Designing a nanobody against a CheX-like protein

A glutamate on one of the target's helices offers its carboxylate to hydrogen-bond donors, close to a patch of aromatic side chains and an acidic loop. The target is a chemotaxis phosphatase CheX-like domain-containing protein from Nautiliaceae, and the binder is a 120-residue nanobody.

Target sequence: MFNIIKEAVKNFMDSIEAKADECNEELGNGFVSKIAITGDENYDIYIIVPHEKLSYIANYYFGDDDYDTEDLTKEIANQIIGNAKIIAAEKNINFDISVPEFLGEFDKNIEYDDMLSFKFNGDKCFYILFKGK

Starting nanobody: EVQLVESGGGLVQPGGSLRLSCTTSTSNVFTYLMGWYRQAPGKQRELVASITSLSITKYADSMKGRFTISRDNARNTVFLEMNNLTTEDTAVYYCNAKVLGAGRGAQDYWGQGTQVTVSS

Backbone model:
């Protein structure tokens, strides 16, 4: 599952003409969406989007920066995990994904087993937290 | 290669309604940013409406309130409901898909178009 999400992240970054850089920062603030996956893989997945990156992504999706924060944060999560479902199916790994749930600001009390982090165009990292079910 | 097939165009009287459909060749439509564009004779192609993977919609100002975009991912289909049509709505209507998670740069796919003619 971790490597599938890593590939999905690369595809997401390519689609917004961004190159992912290694994130060296501690788990930081951002808007959080939760997606549950069920089937051959069973996880709660938390996607943390840094506040400062929403306008850039909105310009690629909508052609402007007129967006709702909750809607766009959930859309980003759905794009990454939706692509992960497609990649997984090509490897004969099948799961359903939930509608994303917006959780607001990052809460340090979120439990997780594994983490993926990345950034583009300077500071502020995205985080993807995996909690096995 | 994603193929898009539009249907539902035709001749309609002013004040009438039509429902356009766009069916995709792949079940991966659930991640696509979908849109309807139109092109009238002698004019440039213009956005009518778009809808995200989570059904967030945007409309061109002149279409707001008359047209409704929707999607049915189980049927790999996107719809445009057009109400209160006028002769100025006469155009070829094109379905568009932006595949955001499939490699370098957004890939745009276009259907062949469906003719809508509003005439008394």
């Amino acid at each position: 599952m971790f490597n599938i999400i890593k590939e999905a992240v690369k595809n997401f970054m390519d689609s917004i003409e961004a190159k992912a850089d290694e994130c060296n920062e501690e788990l930081g603030n951002g808007f959080v969406s939760k997606i549950a996956i069920t089937g051959d893989e069973n996880y709660d997945i938390y996607i943390i989007v840094p506040h400062e990156k929403l306008s850039y992504i909105a310009n690629y999706y909508f052609g402007d920066d007129d967006y709702d924060t909750e809607d766009l944060t959930k859309e980003i999560a759905n794009q990454i995990i939706g692509n992960a479902k497609i990649i997984a199916a090509e490897k004969n790994i099948n799961f359903d994904i939930s509608v994303p749930e917006f959780l607001g600001e990052f809460d340090k009390n979120i439990e997780y087993d594994d983490m993926l982090s990345f950034k583009f165009n300077g500071d502020k990292c995205f985080y993807i937290l995996f909690k096995g079910k | 290669e994603v193929q898009l097939v539009e249907s539902g165009g035709g001749l309609v009287q002013p004040g009438g309604s039509l429902r356009l459909s766009c069916t995709t060749s792949t079940s991966n439509v659930f991640t696509y940013l979908m849109g309807w564009y139109r092109q009238a004779p002698g004019k440039q192609r213009e956005l009518v409406a778009s809808i995200t993977s989570l059904s967030i919609t945007k409309y061109a100002d002149s279409m707001k309130g008359r047209f409704t975009i929707s999607r049915d991912n189980a049927r790999n289909t996107v719809f445009l409901e057009m109400n209160n049509l006028t002769t100025e709505d006469t155009a070829v209507y094109y379905c568009n898909a932006k595949v955001l998670g499939a490699g370098r740069g957004a890939q745009d796919y276009w259907g062949q178009g469906t003719q809508v003619t509003v005439s008394s």

All structures and binding effects here are computed, not measured. Numbering runs sequentially along each chain, without an antibody scheme.

The glutamate is target E75, and at the start it accepts hydrogen bonds from T52, S53 and the backbone of L54 in the binder's CDR2 loop. CDR1 lies against target G82 and I86, while CDR3 reaches target D14, Y61, Q79 and N83. Mutations are always in the binder, and each variant is compared with the parent sequence, the best design so far.

1. With L100F/G103S, is binding to the target tightened or loosened? Prediction: tightened, by the look of it. In CDR3, L100 rests against target Y61 and Q79. The larger phenylalanine meets target S15, Y60 and Y61, and its backbone takes over from binder G101 in bonding to target N83. Binder S53 loses its hydrogen bond to target Q79, and position 103 stays peripheral. Aromatic packing may help, though neither mutation is isolated. Both are carried forward.

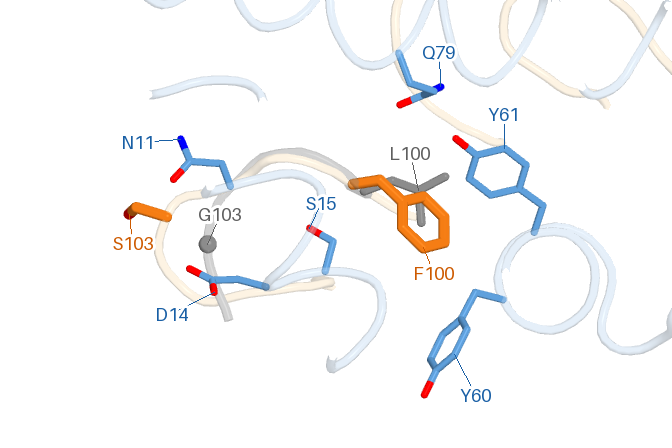
L100F/G103S near target N11, S15, Y60 and Y61, with old side chains gray, new ones orange and target residues blue. Throughout, dashed lines are the polar contacts of just the one model drawn; some don't hold up in repeat predictions, and the text doesn't count them.

2. Does T31S/T52N/S53G favour or disfavour binding? Prediction: it strongly disfavours binding. No reliable pose emerges. In the parent sequence, T31 of CDR1 contacts target Q79 and G82, while T52 and S53 hydrogen-bond to target E75. Removing the hydroxyls that suit this carboxylate is a plausible cause.

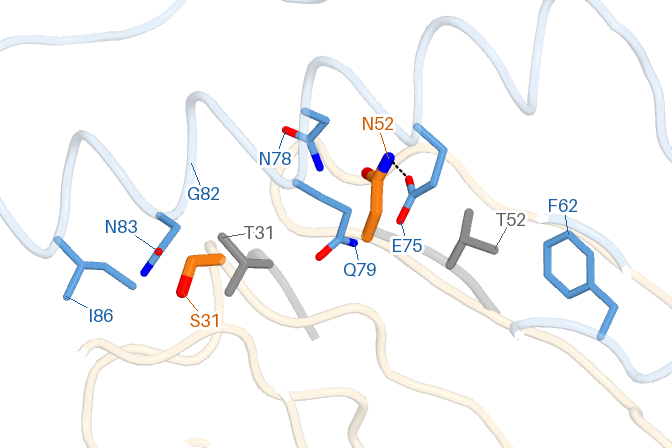
T31S/T52N beside target F62, E75, Q79 and G82.

3. How does the M34K/S103R variant compare with the parent sequence in affinity? Prediction: it outperforms the parent. Binder S103 only grazes target N11, whereas the long, positive arginine forms a salt bridge with target E90. Position 34 in CDR1 has no steady contact before or after. The pose shifts, bringing binder Y32 onto target S15 and Y61 and moving binder F30 from target K85 and I86 toward Q79. The salt bridge may explain the gain, but M34K could contribute. Both are kept.

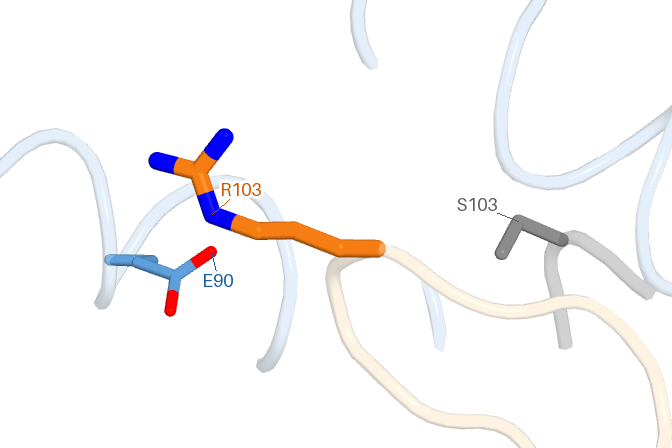
S103R and target E90, with the old binder laid onto the new pose.

4. Is binding tightened or loosened by I56N/G105R? Prediction: loosened considerably. In CDR2, I56 lies against target F62, D71 and E75, and the polar asparagine keeps only D71. In CDR3, R105 turns a glancing contact with target D14 into a salt bridge. Lost packing may outweigh that new charge pair.

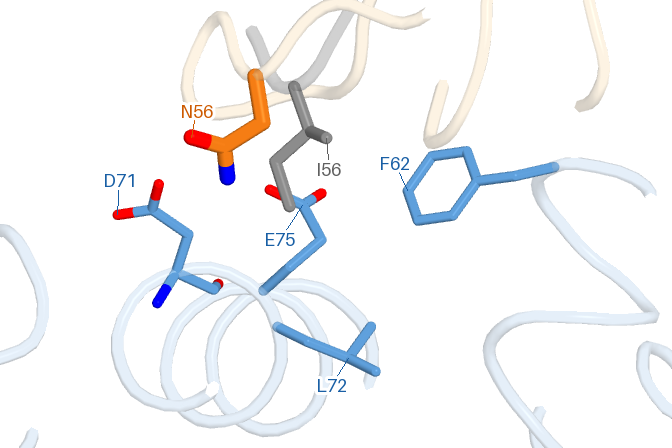
I56N among target F62, D71, L72 and E75.

5. Is binding favoured or disfavoured by T52R/F100H/A102F? Prediction: heavily disfavoured. The variant cannot be placed with confidence. The parent's T52 fits against target F62 and E75, its F100 against target N11, F12, S15, Q79 and N83, and its A102 against target I86 and E90. Arginine and phenylalanine may crowd sites that hold small residues, while histidine offers less hydrophobic surface.

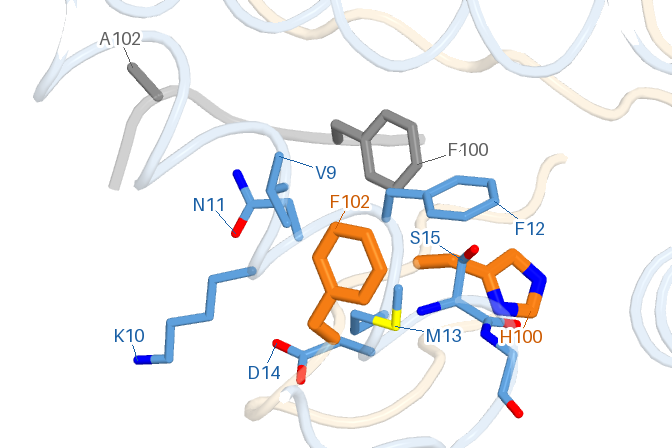
F100H/A102F laid onto the earlier pose, near target N11, F12 and S15.

6. Where does S53K/F100Y stand against the parent sequence in affinity? Prediction: it falls far short. With no dependable pose, only the old contacts offer clues. Lysine removes the small hydroxyl that bonds to target E75 and N78, and tyrosine adds a hydroxyl to the ring near target F12. Either could spoil the fit, even though lysine's charge complements glutamate.

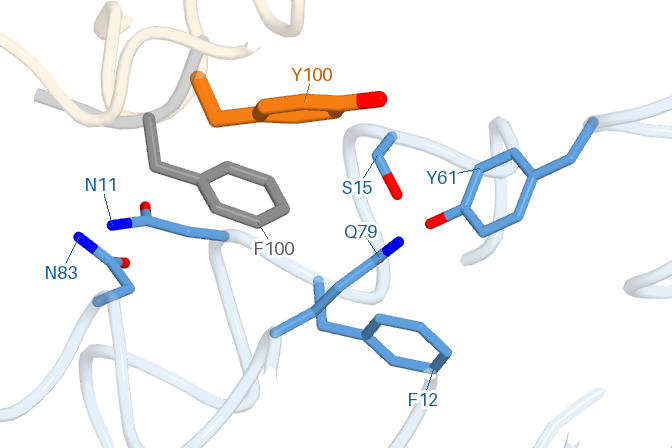
F100Y laid onto the earlier pose, near target F12, S15, Q79 and N83.

7. With T52V/F100L/R104S, does binding tighten or loosen? Prediction: it loosens sharply. Valine resembles threonine in shape and still touches target F62, but cannot hydrogen-bond to E75 through its side chain. In a shifted pose, binder L100 retains only target Q79, and binder S104 lacks the arginine's faint contact with target N11. The missing hydroxyl is a reasonable suspect, though it is not tested alone.

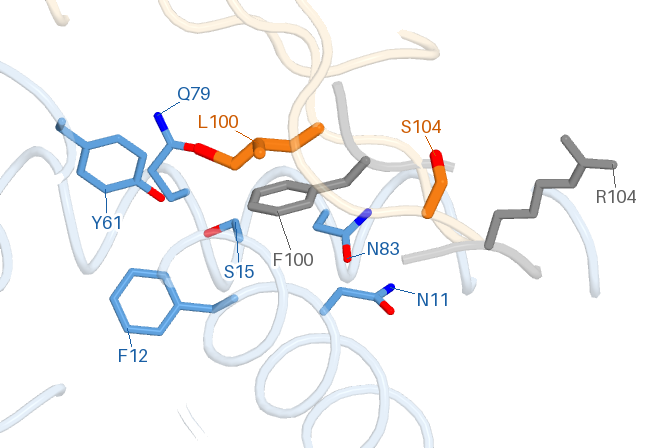
F100L/R104S near target N11, F12, Q79 and N83.

8. Does V29I/Y32D/L54T favour binding or work against it? Prediction: it works strongly against it. In CDR1, Y32 covers target S15, Y61 and Q79, while aspartate scarcely reaches Q79. Threonine at binder position 54 adds a hydrogen bond to target E75 but gives up K74 and P100. Binder position 29 remains marginal. Reduced packing in both loops probably costs more than the bond returns.

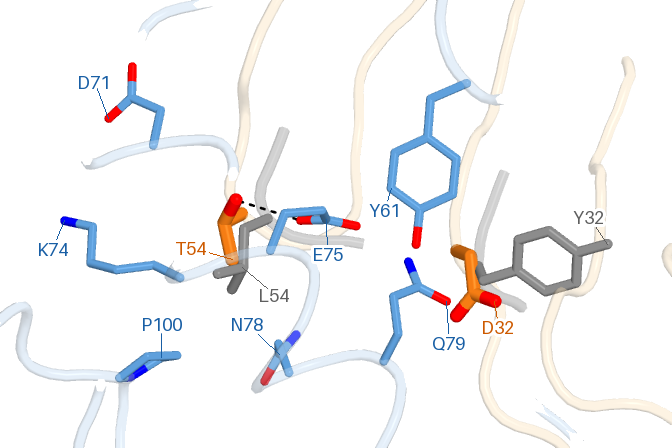
Y32D/L54T with target Y61, K74, E75, Q79 and P100.

9. How does the affinity of N28G/S55G compare with that of the parent sequence? Prediction: it matches closely. Binder positions 28 in CDR1 and 55 in CDR2 only brush target I86 and E75, respectively, before and after, so their side chains seem to contribute little. The parent sequence is retained.

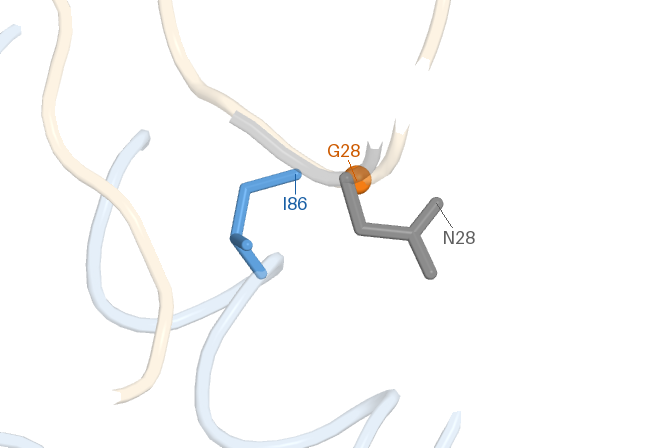
N28G beside target I86.

10. With F30H/L54A, is binding tighter or looser? Prediction: much looser. Binder F30 spans target Q79, G82 and N83, but histidine holds only G82. Alanine preserves the backbone bond to target E75 and none of leucine's packing, and nearby binder I56 loses target F62 and E75. Both mutations reduce hydrophobic surface, a likely source of the loss.

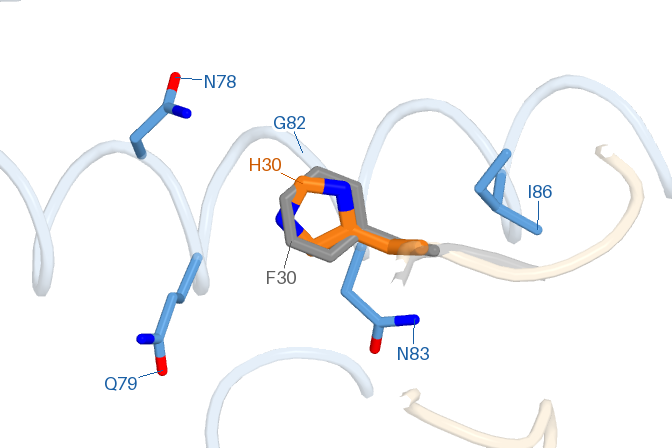
F30H facing target Q79, G82 and N83.

11. Does F30R/I56V/A106R favour or disfavour binding? Prediction: it disfavours binding by a wide margin. No convincing complex is modelled. Arginines replace the ring over target G82 and the small CDR3 alanine against target D14 and S15, while valine shortens the side chain beside target F62. Charge and bulk may be hard to accommodate in these close contacts.

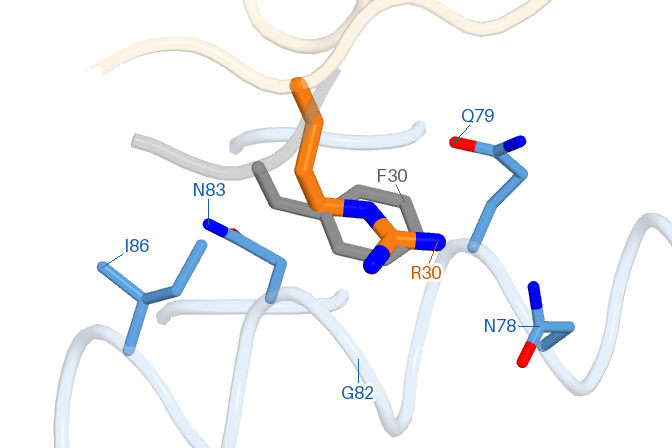
F30R near target N78, Q79, G82 and I86.

12. How does N28G/T31I/F100L measure up to the parent sequence in affinity? Prediction: it comes out ahead. Binder L100 gives up target F12 and S15, keeps N11, Q79 and N83, and gains a backbone hydrogen bond to N83. Binder G28 remains marginal, and position 31 has no steady contact with either side chain. Binder F30 gains target N78, while binder Y32 leaves target Y61. Leucine may let CDR3 settle better here, but it also appears in the much poorer variant 7, so context seems to matter. All three mutations are carried forward.

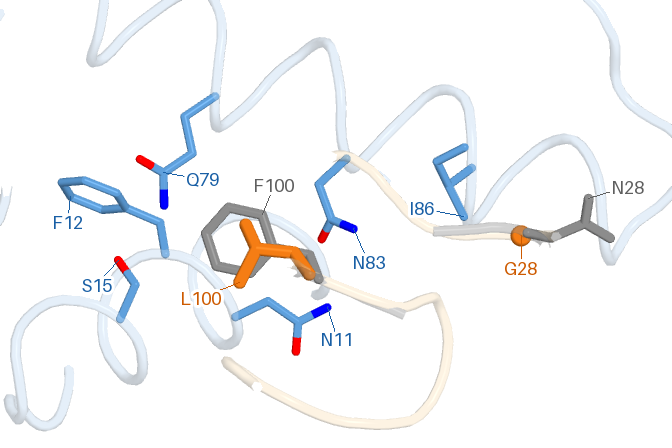
N28G/F100L with target N11, Q79, N83 and I86.

13. Does L33R/L54I/I56V tighten or loosen binding? Prediction: it loosens binding greatly. In CDR1, R33 keeps target Y61 and adds F62. However, binder I54 loses its packing and backbone bond with target E75, and binder V56 retains only target D71. The binder's D61 also comes near the like-charged target D66. Even conservative changes in branching and length may unseat CDR2.

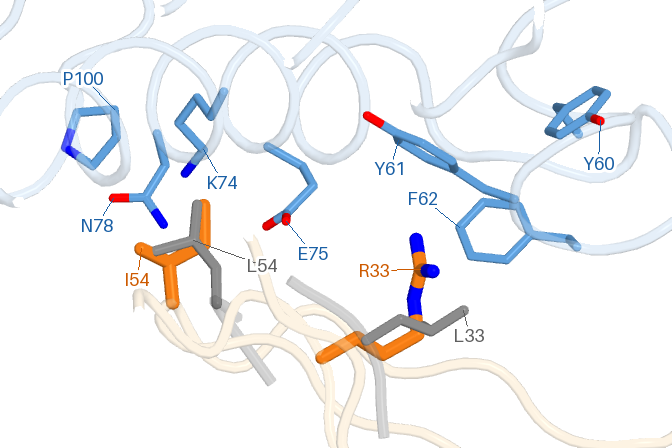
L33R/L54I near target Y61, F62, K74, E75 and P100.

14. Is K58L/A106T favourable or unfavourable for binding? Prediction: very unfavourable. In CDR2, K58 forms salt bridges with target D64 and D66. Leucine preserves its contact with target F62 but has no charge to offer. Binder T106 still touches target S15, yet loses alanine's packing and backbone bond with D14. Either loss could account for the result.

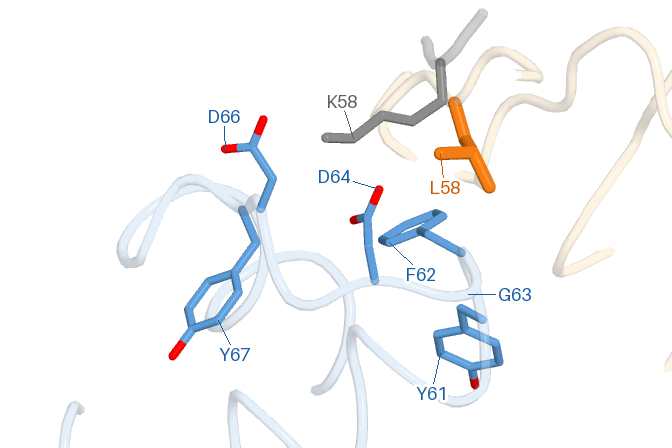
K58L beside target F62, D64 and D66.

15. How does L54D/S55L fare against the parent sequence in affinity? Prediction: it falls far below the parent. Its pose is unresolved. Aspartate puts a negative charge where leucine nestles against target K74, E75, N78 and P100, so lost packing and repulsion from E75 are both plausible. Binder S55 hardly meets the target, and the effect of leucine there is unclear.

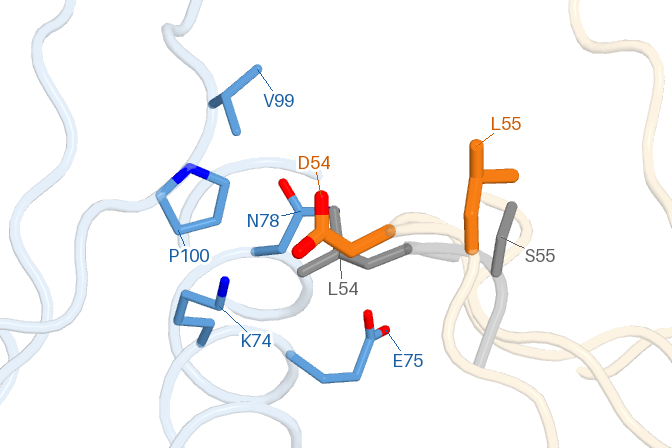
L54D/S55L near target K74, E75, N78 and P100.

16. With F30E/S50E, is binding tightened or loosened? Prediction: greatly loosened, it seems. Binder F30 lies over target N78, Q79 and G82. Glutamate there leaves N78 but hydrogen-bonds to the backbone of target N83. In CDR2, position 50 trades a faint touch on target Y61 for packing against F62. These contacts do not explain the drop, although partly burying carboxylates may be costly.

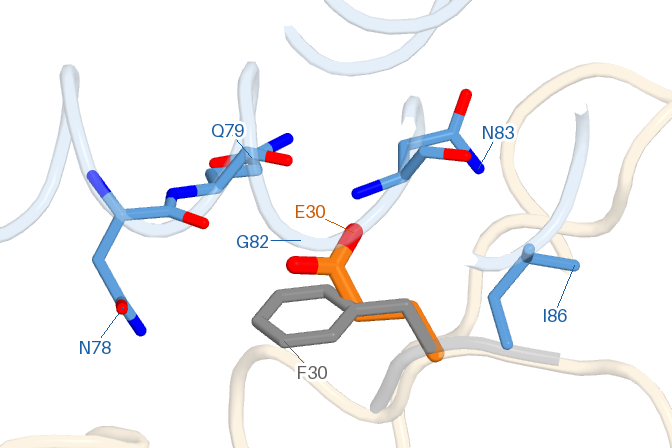
F30E facing target N78, Q79, G82 and N83.

17. Does T52K/K58R/L100I help or hinder binding? Prediction: it hinders binding severely. There is no trustworthy pose to inspect. T52K removes the hydroxyl bonded to target E75, K58R reshapes the charged group facing target D64 and D66, and L100I moves a branch next to the backbone that bonds to target N83. Any of these could disturb the fit.

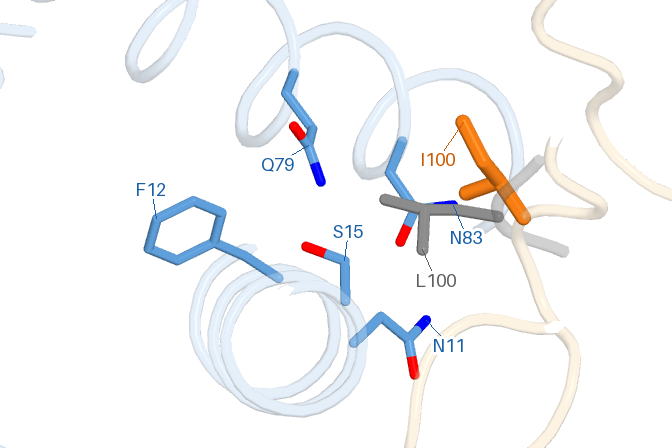
L100I laid onto the earlier pose, near target N11, Q79 and N83.

18. How does the L33V/L54N variant compare with the parent sequence in affinity? Prediction: it falls a long way short. Binder V33 still touches target Y61, as leucine does. Binder N54 keeps target E75 and N78, including the backbone bond, but loses K74 and P100. This echoes variant 8 and suggests that leucine's nonpolar reach matters.

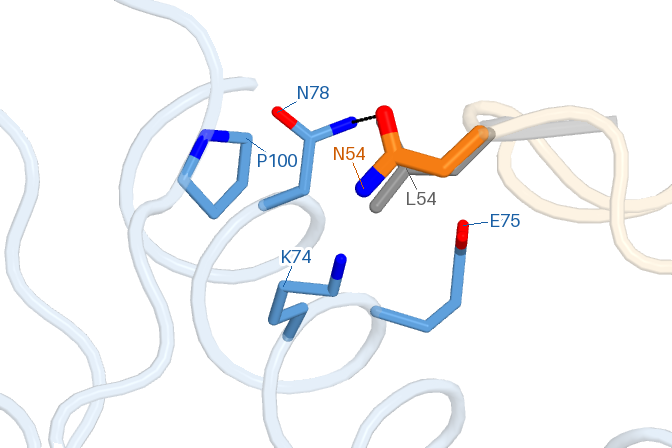
L54N among target K74, E75, N78 and P100.

The best design is variant 12, whose predicted binding is far better than that of the starting nanobody and whose interface is modelled with confidence. It carries N28G/T31I/M34K/G103R relative to the start, with position 100 back at leucine.

Final nanobody: EVQLVESGGGLVQPGGSLRLSCTTSTSGVFIYLKGWYRQAPGKQRELVASITSLSITKYADSMKGRFTISRDNARNTVFLEMNNLTTEDTAVYYCNAKVLGARRGAQDYWGQGTQVTVSS

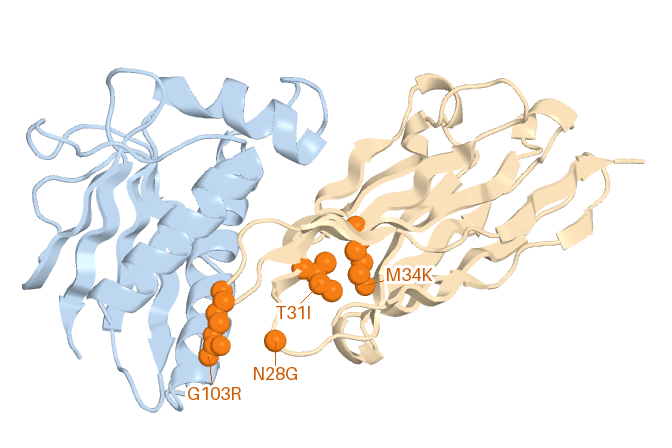
The whole final complex, with the target pale blue, the binder pale orange and side chains that differ from the start as orange spheres.

The predictions favour a binder whose CDR2 fits closely around target E75. That means small hydroxyl side chains at binder positions 52 and 53, leucine at 54 to reach target K74 and P100, isoleucine at 56 against target F62 and D71, and lysine at 58 for target D64 and D66. In CDR1, they favour aromatic F30 and Y32 around target Q79, with L33 on target Y61. In CDR3, they favour L100 and G101 with backbones bonded to target N83, small residues at 102 and 106, and arginine at 103 to pair with target E90.

They argue against bulky residues at the hydroxyl positions, charge at binder position 30, and trading hydrophobic packing for an extra polar contact. Every variant that replaces binder F30, T52, L54 or I56 is predicted to bind far worse, although each carries other mutations too, so the case for any single position remains an inference.